Interviewer: The target is the beta subunit of bacterial ethylbenzene dioxygenase, and the site is a surface of helices, a strand and adjoining loops.

The target sequence is: MTSTAAINDVATRPSLALISELEQTLYREARLLDQERHDEWMAMLAEDLFYYMPGVQTRYRNDTTDTVNDLSRMAYYNDDLDMIFTRVERLKTGTAWSEDPPTRYQHLITNIEVELTDRPNEYRVYSNFFAFRSRNERDEDRPLVGSREDTWRHKDGDYLLVKRIITPKWNTLLSKNLNIFL

The starting design, a 94-residue minibinder, is: EIAVKLDDGDDNRMVVFIEDDDEDGYLALDVLLKNKKTGEFTAYYYPAYYYYDKDDENYKIIKEILDLLLEYNKTDDPKEKKRIFNKILDIIER

Structure prediction before any mutation:
């Protein structure tokens, strides 16, 4: 086990041990997000994080919609670590007065592939996600489906997310209320 | 939902989350104001259903802030960014 990862500086393929460790890391991350354990999730994020998901266009046009559409051509996420922290703090503040039933989250992470990079402690990790958010009276929310291209850094025995590029596979008519980490 | 990030070039940051649902004519802003030095954090919320009431006070506030957000994103001048930041601040503190 240990000899494979340490020796393969010249190899082009990740070891089975490395693949398994990153799979477990992604599954643990998903469980933390499903359980809304956001502080523990934030501990899996690198200080130089880049977290990105491109925006999608809305369908209808009017004066107010045109302004929102212009802003939404930006990105759903274009975040450093401080911005992710801000989103987490917003979740903590916004739930105190709600009579709404608790939101339920489910992430299914599949199709995990690991590649070595030109940096010996950083790995490219591809995955697909199927993410569901259920709120009472909002059964019409469709699952979020897409792919992720990650960079994970191994440091001091832990894996930290350095970069996540999210490519959604829904059209522009899907949910506008994206209040879930992927 | 999208987020627009602003700062005043000093200690204050603002993040505006925009929620919309064109089918229901729903639009809302969640404005988060943070002081980086003290850690103080304040939130302002403006929901509006503009298909049902075009004179909705929140809808007027939302349109005013959205126009300022567009101006903010179009400039690189720090003095102009600060001016726009302070205009939004004046609106949310009315």
């Amino acid at each position: 086990m240990t000899s494979t990862a340490a020796i393969n500086d010249v190899a082009t393929r990740p070891s089975l041990a490395l693949i398994s460790e990153l799979e477990q890391t992604l599954y643990r991350e998903a469980r933390l997000l499903d359980q809304e354990r956001h502080d523990e999730w934030m501990a899996m994020l690198a200080e130089d994080l880049f977290y990105y998901m491109p925006g999608v266009q809305t369908r209808y046009r009017n004066d107010t919609t045109d302004t929102v559409n212009d802003l939404s051509r930006m990105a759903y996420y274009n975040d450093d670590l401080d911005m992710i922290f801000t989103r987490v703090e917003r979740l903590k503040t916004g739930t105190a007065w709600s009579e709404d039933p608790p939101t339920r989250y489910q992430h299914l992470i599949t199709n995990i592939e690991v590649e070595l990079t030109d940096r010996p402690n950083e790995y490219r990790v591809y995955s697909n996600f199927f993410a569901f958010r259920s709120r009472n009276e909002r059964d019409e929310d469709r699952p979020l489906v897409g792919s992720r291209e990650d960079t994970w850094r191994h440091k001091d025995g832990d894996y930290l997310l350095v970069k996540r590029i999210i490519t959604p596979k829904w059209n522009t008519l899907l949910s506008k209320n994206l209040n879930i980490f992927l | 939902e999208i987020a627009v990030k602003l700062d005043d070039g000093d200690d204050n940051r603002m993040v505006v989350f925009i929620e919309d649902d064109d089918e229901d004519g729903y639009l809302a802003l969640d404005v988060l104001l943070k002081n980086k030095k003290t850690g103080e954090f304040t939130a302002y919320y403006y929901p509006a259903y503009y298909y049902y009431d075009k004179d909705d006070e929140n809808y007027k506030i939302i349109k005013e802030i959205l126009d300022l957000l567009l101006e903010y994103n179009k400039t690189d001048d720090p003095k102009e960014k600060k001016r726009i930041f302070n205009k939004i601040l004046d609106i949310i503190e009315r």

What do the comparisons rest on?

Designer: Both the structures and the effects on binding are computed, not measured. Each candidate is compared with the baseline, the best design so far.

Interviewer: Binder loop residue Asp22 rests against target Tyr60 and Lys176 and hydrogen-bonds to Thr65. Would Asp22→Glu help or hurt the interaction?

Designer: Neither, really, in the prediction, so the baseline stands. The longer acid trades those contacts for a salt bridge to target Arg61, apparently an even exchange.

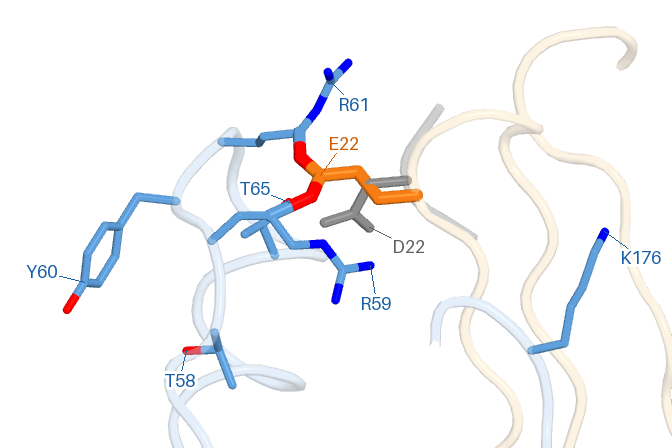
Binder Asp22→Glu near target Tyr60, Arg61 and Thr65, with the old side chain gray, the new one orange and target residues blue. These views use one predicted model apiece and draw its polar contacts as dashes; the text goes by what most predictions agree on, which may be fewer bonds.

Interviewer: Phe17, on the binder's second strand, lies against target Met83, Arg87 and Arg90. Lys34, on its third, grazes target Asp82 and Phe85. Would Phe17→Tyr/Lys34→Glu lose grip?

Designer: Yes, its predicted grip loosens. No reliable placement emerges, so contacts cannot explain why. Burying a hydroxyl or putting an acid near target Asp82 could each be costly.

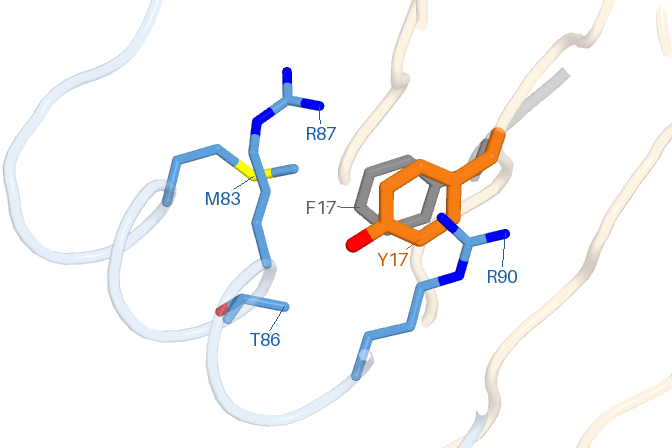
Binder Phe17→Tyr beside target Met83, Thr86, Arg87 and Arg90.

Interviewer: Lys5, on the binder's first strand, touches target Met83 and hydrogen-bonds to the Asn78 backbone. What is Lys5→Arg/Phe17→Ala, which also removes the ring beside Met83, likely to do to binding?

Designer: Likely diminish it, according to the prediction. The binder's position is uncertain. Alanine may leave a hydrophobic gap, but its effect cannot be separated from the arginine's.

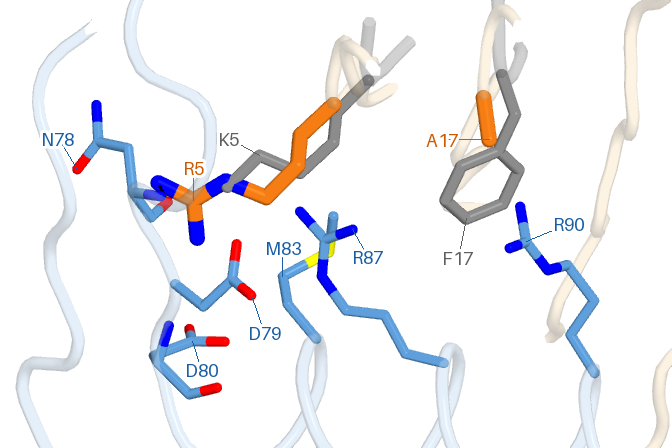
Binder Lys5→Arg/Phe17→Ala with target Asn78, Met83, Arg87 and Arg90.

Interviewer: On the binder's strands, Ala3 brushes target Met83 and Arg87, while Leu32 leans on target Arg90. How does predicted affinity change with Ala3→Gly/Leu32→Gly?

Designer: Predicted affinity falls, with no dependable arrangement to inspect. Glycines remove nonpolar surface and add flexibility, which might unsettle the sheet.

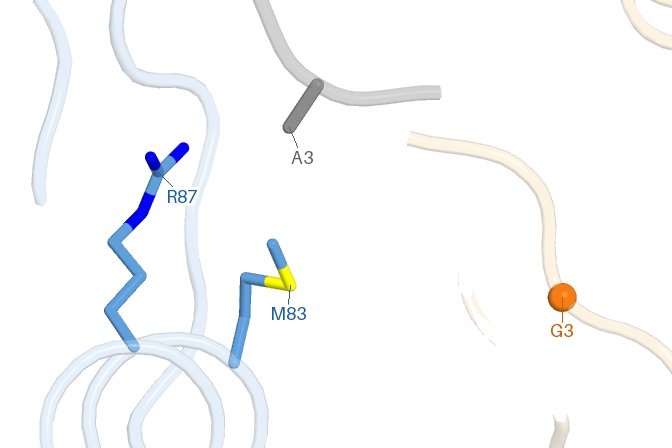
Binder Ala3→Gly, overlaid on the earlier design's pose, near target Met83 and Arg87.

Interviewer: Leu69, in the binder's first helix, meets target Leu71. Would Leu69→Phe help or hurt?

Designer: Neither, as modelled, so leucine stays. The ring meets the same target leucine, plausibly doing the same hydrophobic job. Added contacts elsewhere, including binder Leu27 with target Val68, bring no clear advantage.

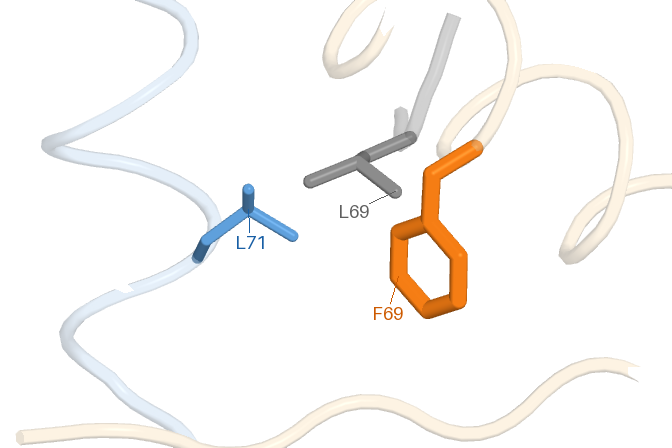
Binder Leu69→Phe beside target Leu71.

Interviewer: The binder's terminal Glu1 and third-strand Asp30 both form salt bridges with target Arg90, and Glu1 pairs backbones with target Lys176. Would Glu1→Trp/Asp30→Trp lose grip?

Designer: No, its predicted grip stays about the same, and the baseline is unchanged. Binder Trp1 settles among target residues including Tyr77, Leu91 and Phe181, while binder Trp30 covers target Arg90 and Trp97. The added burial may merely repay the lost charge pairing.

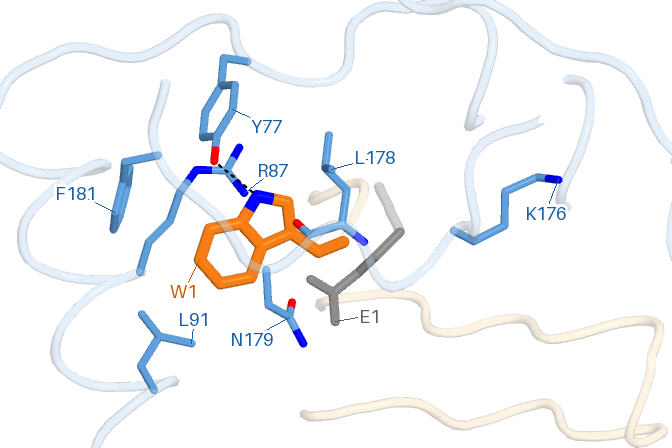
Binder Glu1→Trp among target Tyr77, Arg87, Leu91, Leu178 and Phe181.

Interviewer: Back at binder Asp22, beside target Tyr60, Thr65 and Lys176, what is Asp22→Lys likely to do?

Designer: Likely nothing to predicted binding, so aspartate remains. Lysine still touches target Tyr60 and hydrogen-bonds to Asn69. With glutamate also tolerated, charge here seems unimportant on this baseline.

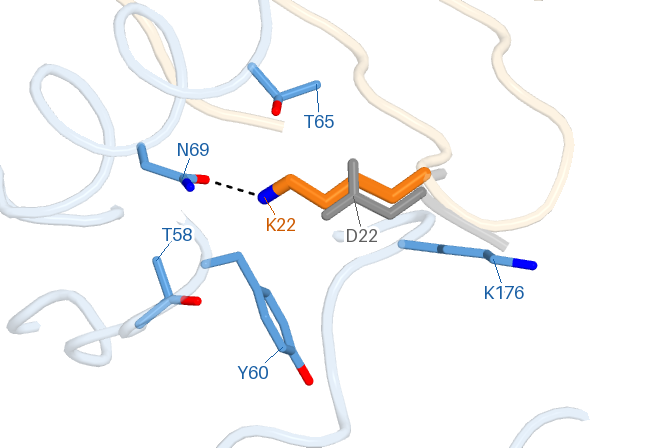
Binder Asp22→Lys near target Tyr60, Thr65, Asn69 and Lys176.

Interviewer: Binder Asp20, on the second strand, scarcely reaches target Val68 and Lys176, just as binder Lys34 only skims target Asp82 and Phe85. Describe the change in predicted affinity from Asp20→Trp/Lys34→Arg.

Designer: Predicted affinity rises, and this becomes the baseline. Binder Trp20 lies against target Tyr60 and Leu173, hydrogen-bonds to the Leu174 backbone, and bonds to Asn177 through its own backbone. Binder Arg34 forms a salt bridge with target Asp82 and rests on Phe85. Both larger side chains seem to fill underused space, though neither can be credited alone.

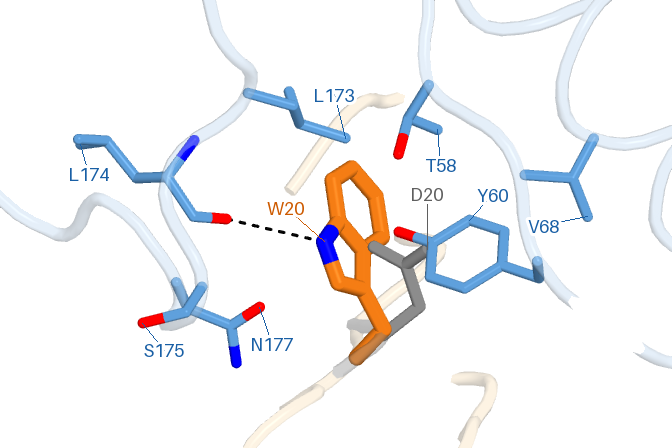
Binder Asp20→Trp with target Tyr60, Leu173, Leu174 and Asn177.

Interviewer: Binder loop residue Phe41 now touches target Thr86 and Glu89, and binder Leu69 still meets target Leu71. Would Phe41→Ser/Leu69→Tyr help or hurt?

Designer: Hurt, the prediction says. Tyrosine keeps the contact with target Leu71, but serine finds no lasting partner, and binder Lys5 loses its bond to target Asn78. Uncovering the target helix is one possible cause, and the bulkier tyrosine another.

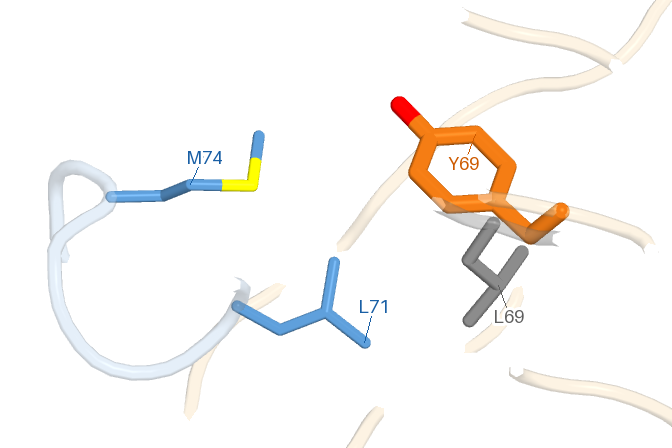
Binder Leu69→Tyr beside target Leu71 and Met74.

Interviewer: Phe17→Tyr/Leu69→Gly alters the binder's contacts with target Met83, Arg87 and Arg90, and with Leu71. Would that candidate lose grip?

Designer: Yes, its predicted grip loosens greatly, and no trustworthy bound arrangement appears. Glycine could both strip a hydrophobic contact and weaken the helix. Both candidates carrying binder Tyr17 fare worse, but neither isolates it.

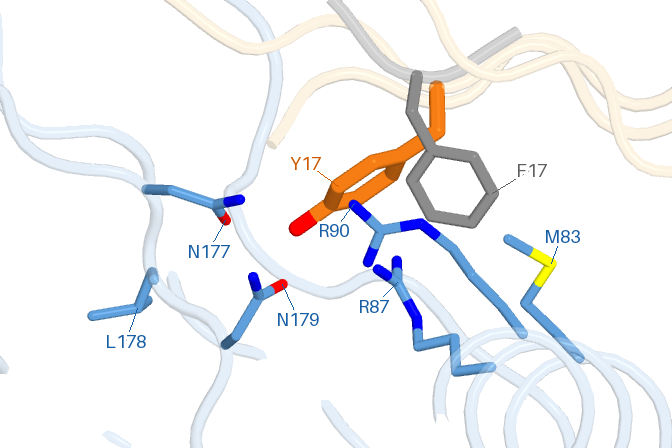
Binder Phe17→Tyr with target Met83, Arg87, Arg90 and Asn179.

Interviewer: Binder Glu1 currently pairs with target Arg90 and touches Asn177. What is Glu1→Ser likely to do to binding?

Designer: Likely enhance it, by the prediction, and serine joins the baseline. It hydrogen-bonds to target Arg90 and Asn179, while its backbone bonds to Tyr76, Arg87 and the Leu178 backbone. A small polar residue may let the chain end tuck in, outweighing the lost salt bridge.

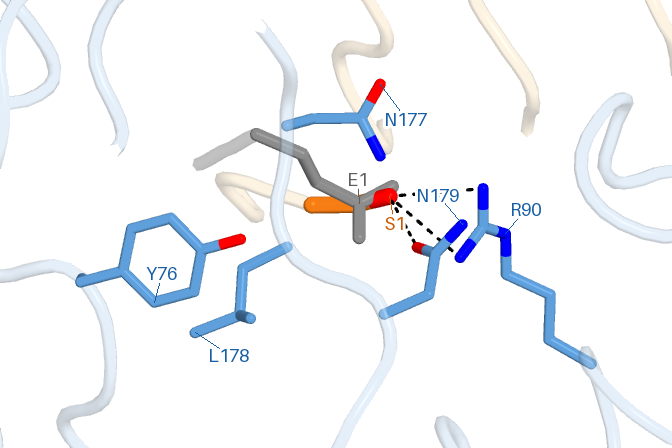
Binder Glu1→Ser among target Tyr76, Arg90, Leu178 and Asn179.

Interviewer: Binder Asp21, ending the second strand, touches target Lys176, and binder Asp22 now pairs backbones with target Ser175. What happens to predicted affinity with Asp21→Thr/Asp22→Phe?

Designer: Predicted affinity falls. Phenylalanine reaches target Thr58, Tyr60, Thr65 and Val68, but the backbone pairing disappears and threonine hardly meets Lys176. Binder Ser1 also loses hydrogen bonds. The new packing may come at the cost of alignment along the target loop.

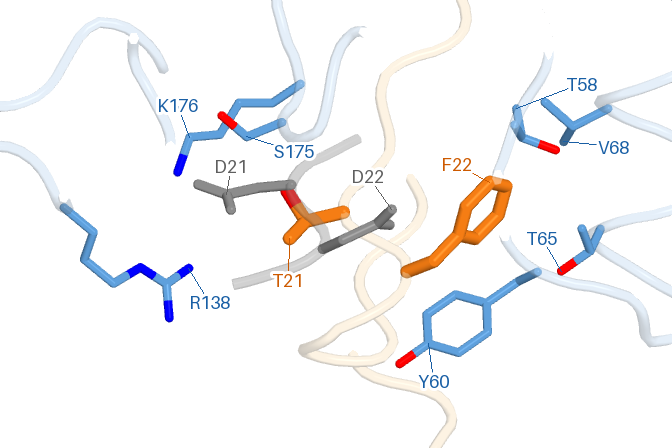
Binder Asp21→Thr/Asp22→Phe near target Tyr60, Val68, Ser175 and Lys176.

Interviewer: Binder Trp20 now lies along target Thr58, Lys176 and Asn177, hydrogen-bonding to Leu174 and Asn177. Binder Arg34 holds target Asp82 and Phe85. Would Trp20→Leu/Arg34→Lys help or hurt?

Designer: It is predicted to hurt. Leucine touches only target Thr65, and lysine keeps the Asp82 salt bridge but leaves Phe85. This suggests that hydrophobicity and charge alone cannot replace the broad, hydrogen-bonding groups of the tryptophan and arginine pair.

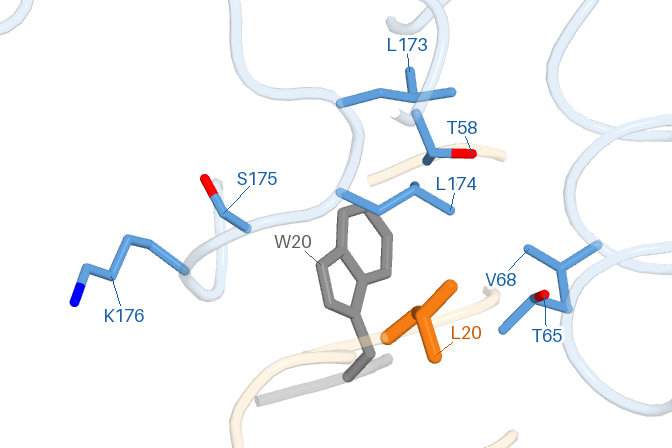
Binder Trp20→Leu with target Thr58, Thr65, Leu174 and Lys176.

Interviewer: Binder Glu19, on the second strand, forms a salt bridge with target Arg90, touches Ala96 and Asn177, and bonds to the Trp97 backbone. Binder Tyr45, on the fourth, grazes target Thr95. Would Glu19→Phe/Tyr45→Asn lose grip?

Designer: Yes, its grip is expected to loosen. Asparagine touches target Trp97, and phenylalanine sits against Arg90 and Asn177 without the acid's polar bonds. Losing those, along with some from binder Ser1, plausibly explains the decline.

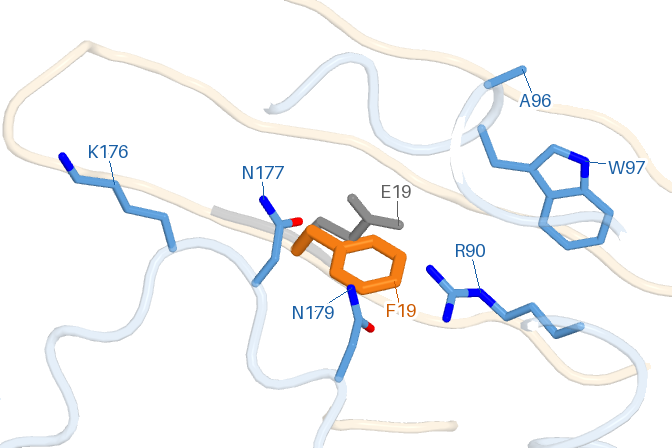
Binder Glu19→Phe near target Arg90, Ala96, Trp97 and Asn177.

Interviewer: Take that same acid beside target Arg90, plus binder Asn73, which meets target Met74 from the first helix. What is Glu19→Asp/Asn73→Val likely to do?

Designer: Likely enhance predicted binding, and both replacements enter the baseline. Aspartate keeps the bonds to target Arg90 and Trp97 and adds hydrogen bonds to Ser98 and Asn177, though binder Trp20 gives up some of its own. Valine touches target Leu71 as well as Met74. The shorter acid may fit the polar niche better, and valine the nonpolar patch, but their shares are unknown.

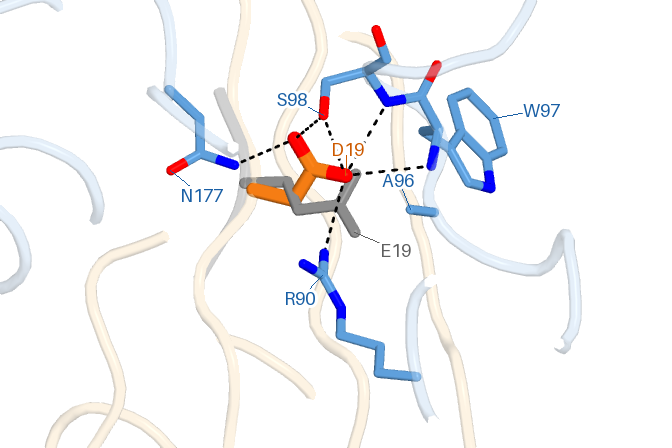
Binder Glu19→Asp among target Arg90, Trp97, Ser98 and Asn177.

Interviewer: Binder Leu69 still rests on target Leu71. Describe the change in predicted affinity from Leu69→Phe on this baseline.

Designer: Predicted affinity falls sharply. The ring spans target Leu71 and Met74, while binder Val73 loses target Leu71 and binder Trp20 loses target Thr58. This replacement is neutral in the starting design, so context matters. Perhaps the ring now competes with the neighboring valine.

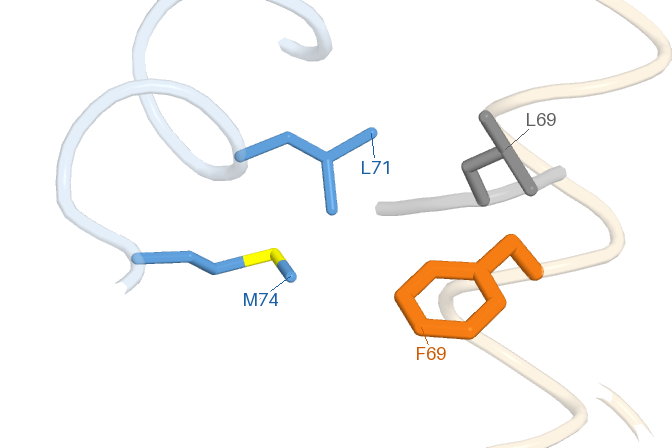
Binder Leu69→Phe beside target Leu71 and Met74.

Interviewer: Which design comes out best overall?

Designer: The one carrying Glu1→Ser/Glu19→Asp/Asp20→Trp/Lys34→Arg/Asn73→Val. Its predicted binding is far better than the starting design's, and its interface is modelled with confidence.

Its sequence is: SIAVKLDDGDDNRMVVFIDWDDEDGYLALDVLLRNKKTGEFTAYYYPAYYYYDKDDENYKIIKEILDLLLEYVKTDDPKEKKRIFNKILDIIER

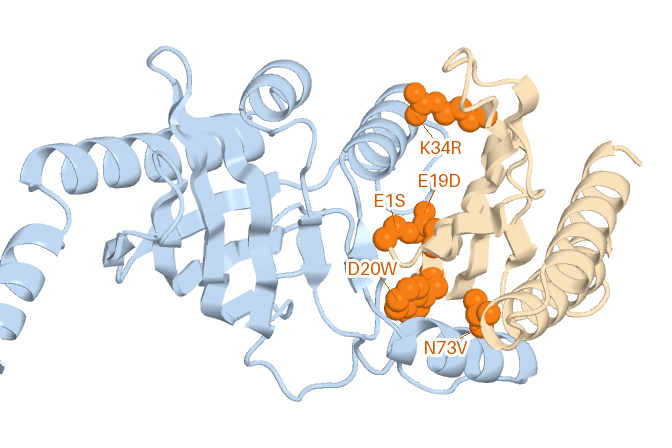
The whole final complex, with the target pale blue, the binder pale orange and side chains that differ from the start as orange spheres.

Interviewer: So what does this target want from a binder?

Designer: The predictions favor an interface built around the binder's second strand: Phe17 against target Met83 and Arg87, a short acid at 19 joining target Arg90, Ser98 and Asn177, and tryptophan at 20 along the target loop from Leu174 to Asn177. Around that, they favor a small polar residue at binder position 1, arginine at 34 facing target Asp82 and Phe85, and modest aliphatic side chains at 69 and 73 over target Leu71 and Met74. Among the retained replacements, only the serine's benefit is isolated.

They disfavor glycines in the contacting strands or helix, removing the rings at binder positions 17 and 41, and trading polar bonds for phenylalanine at 19 or 22, although that evidence comes from paired replacements. The clearest thing to avoid is phenylalanine at binder position 69 once the other favored residues are in place.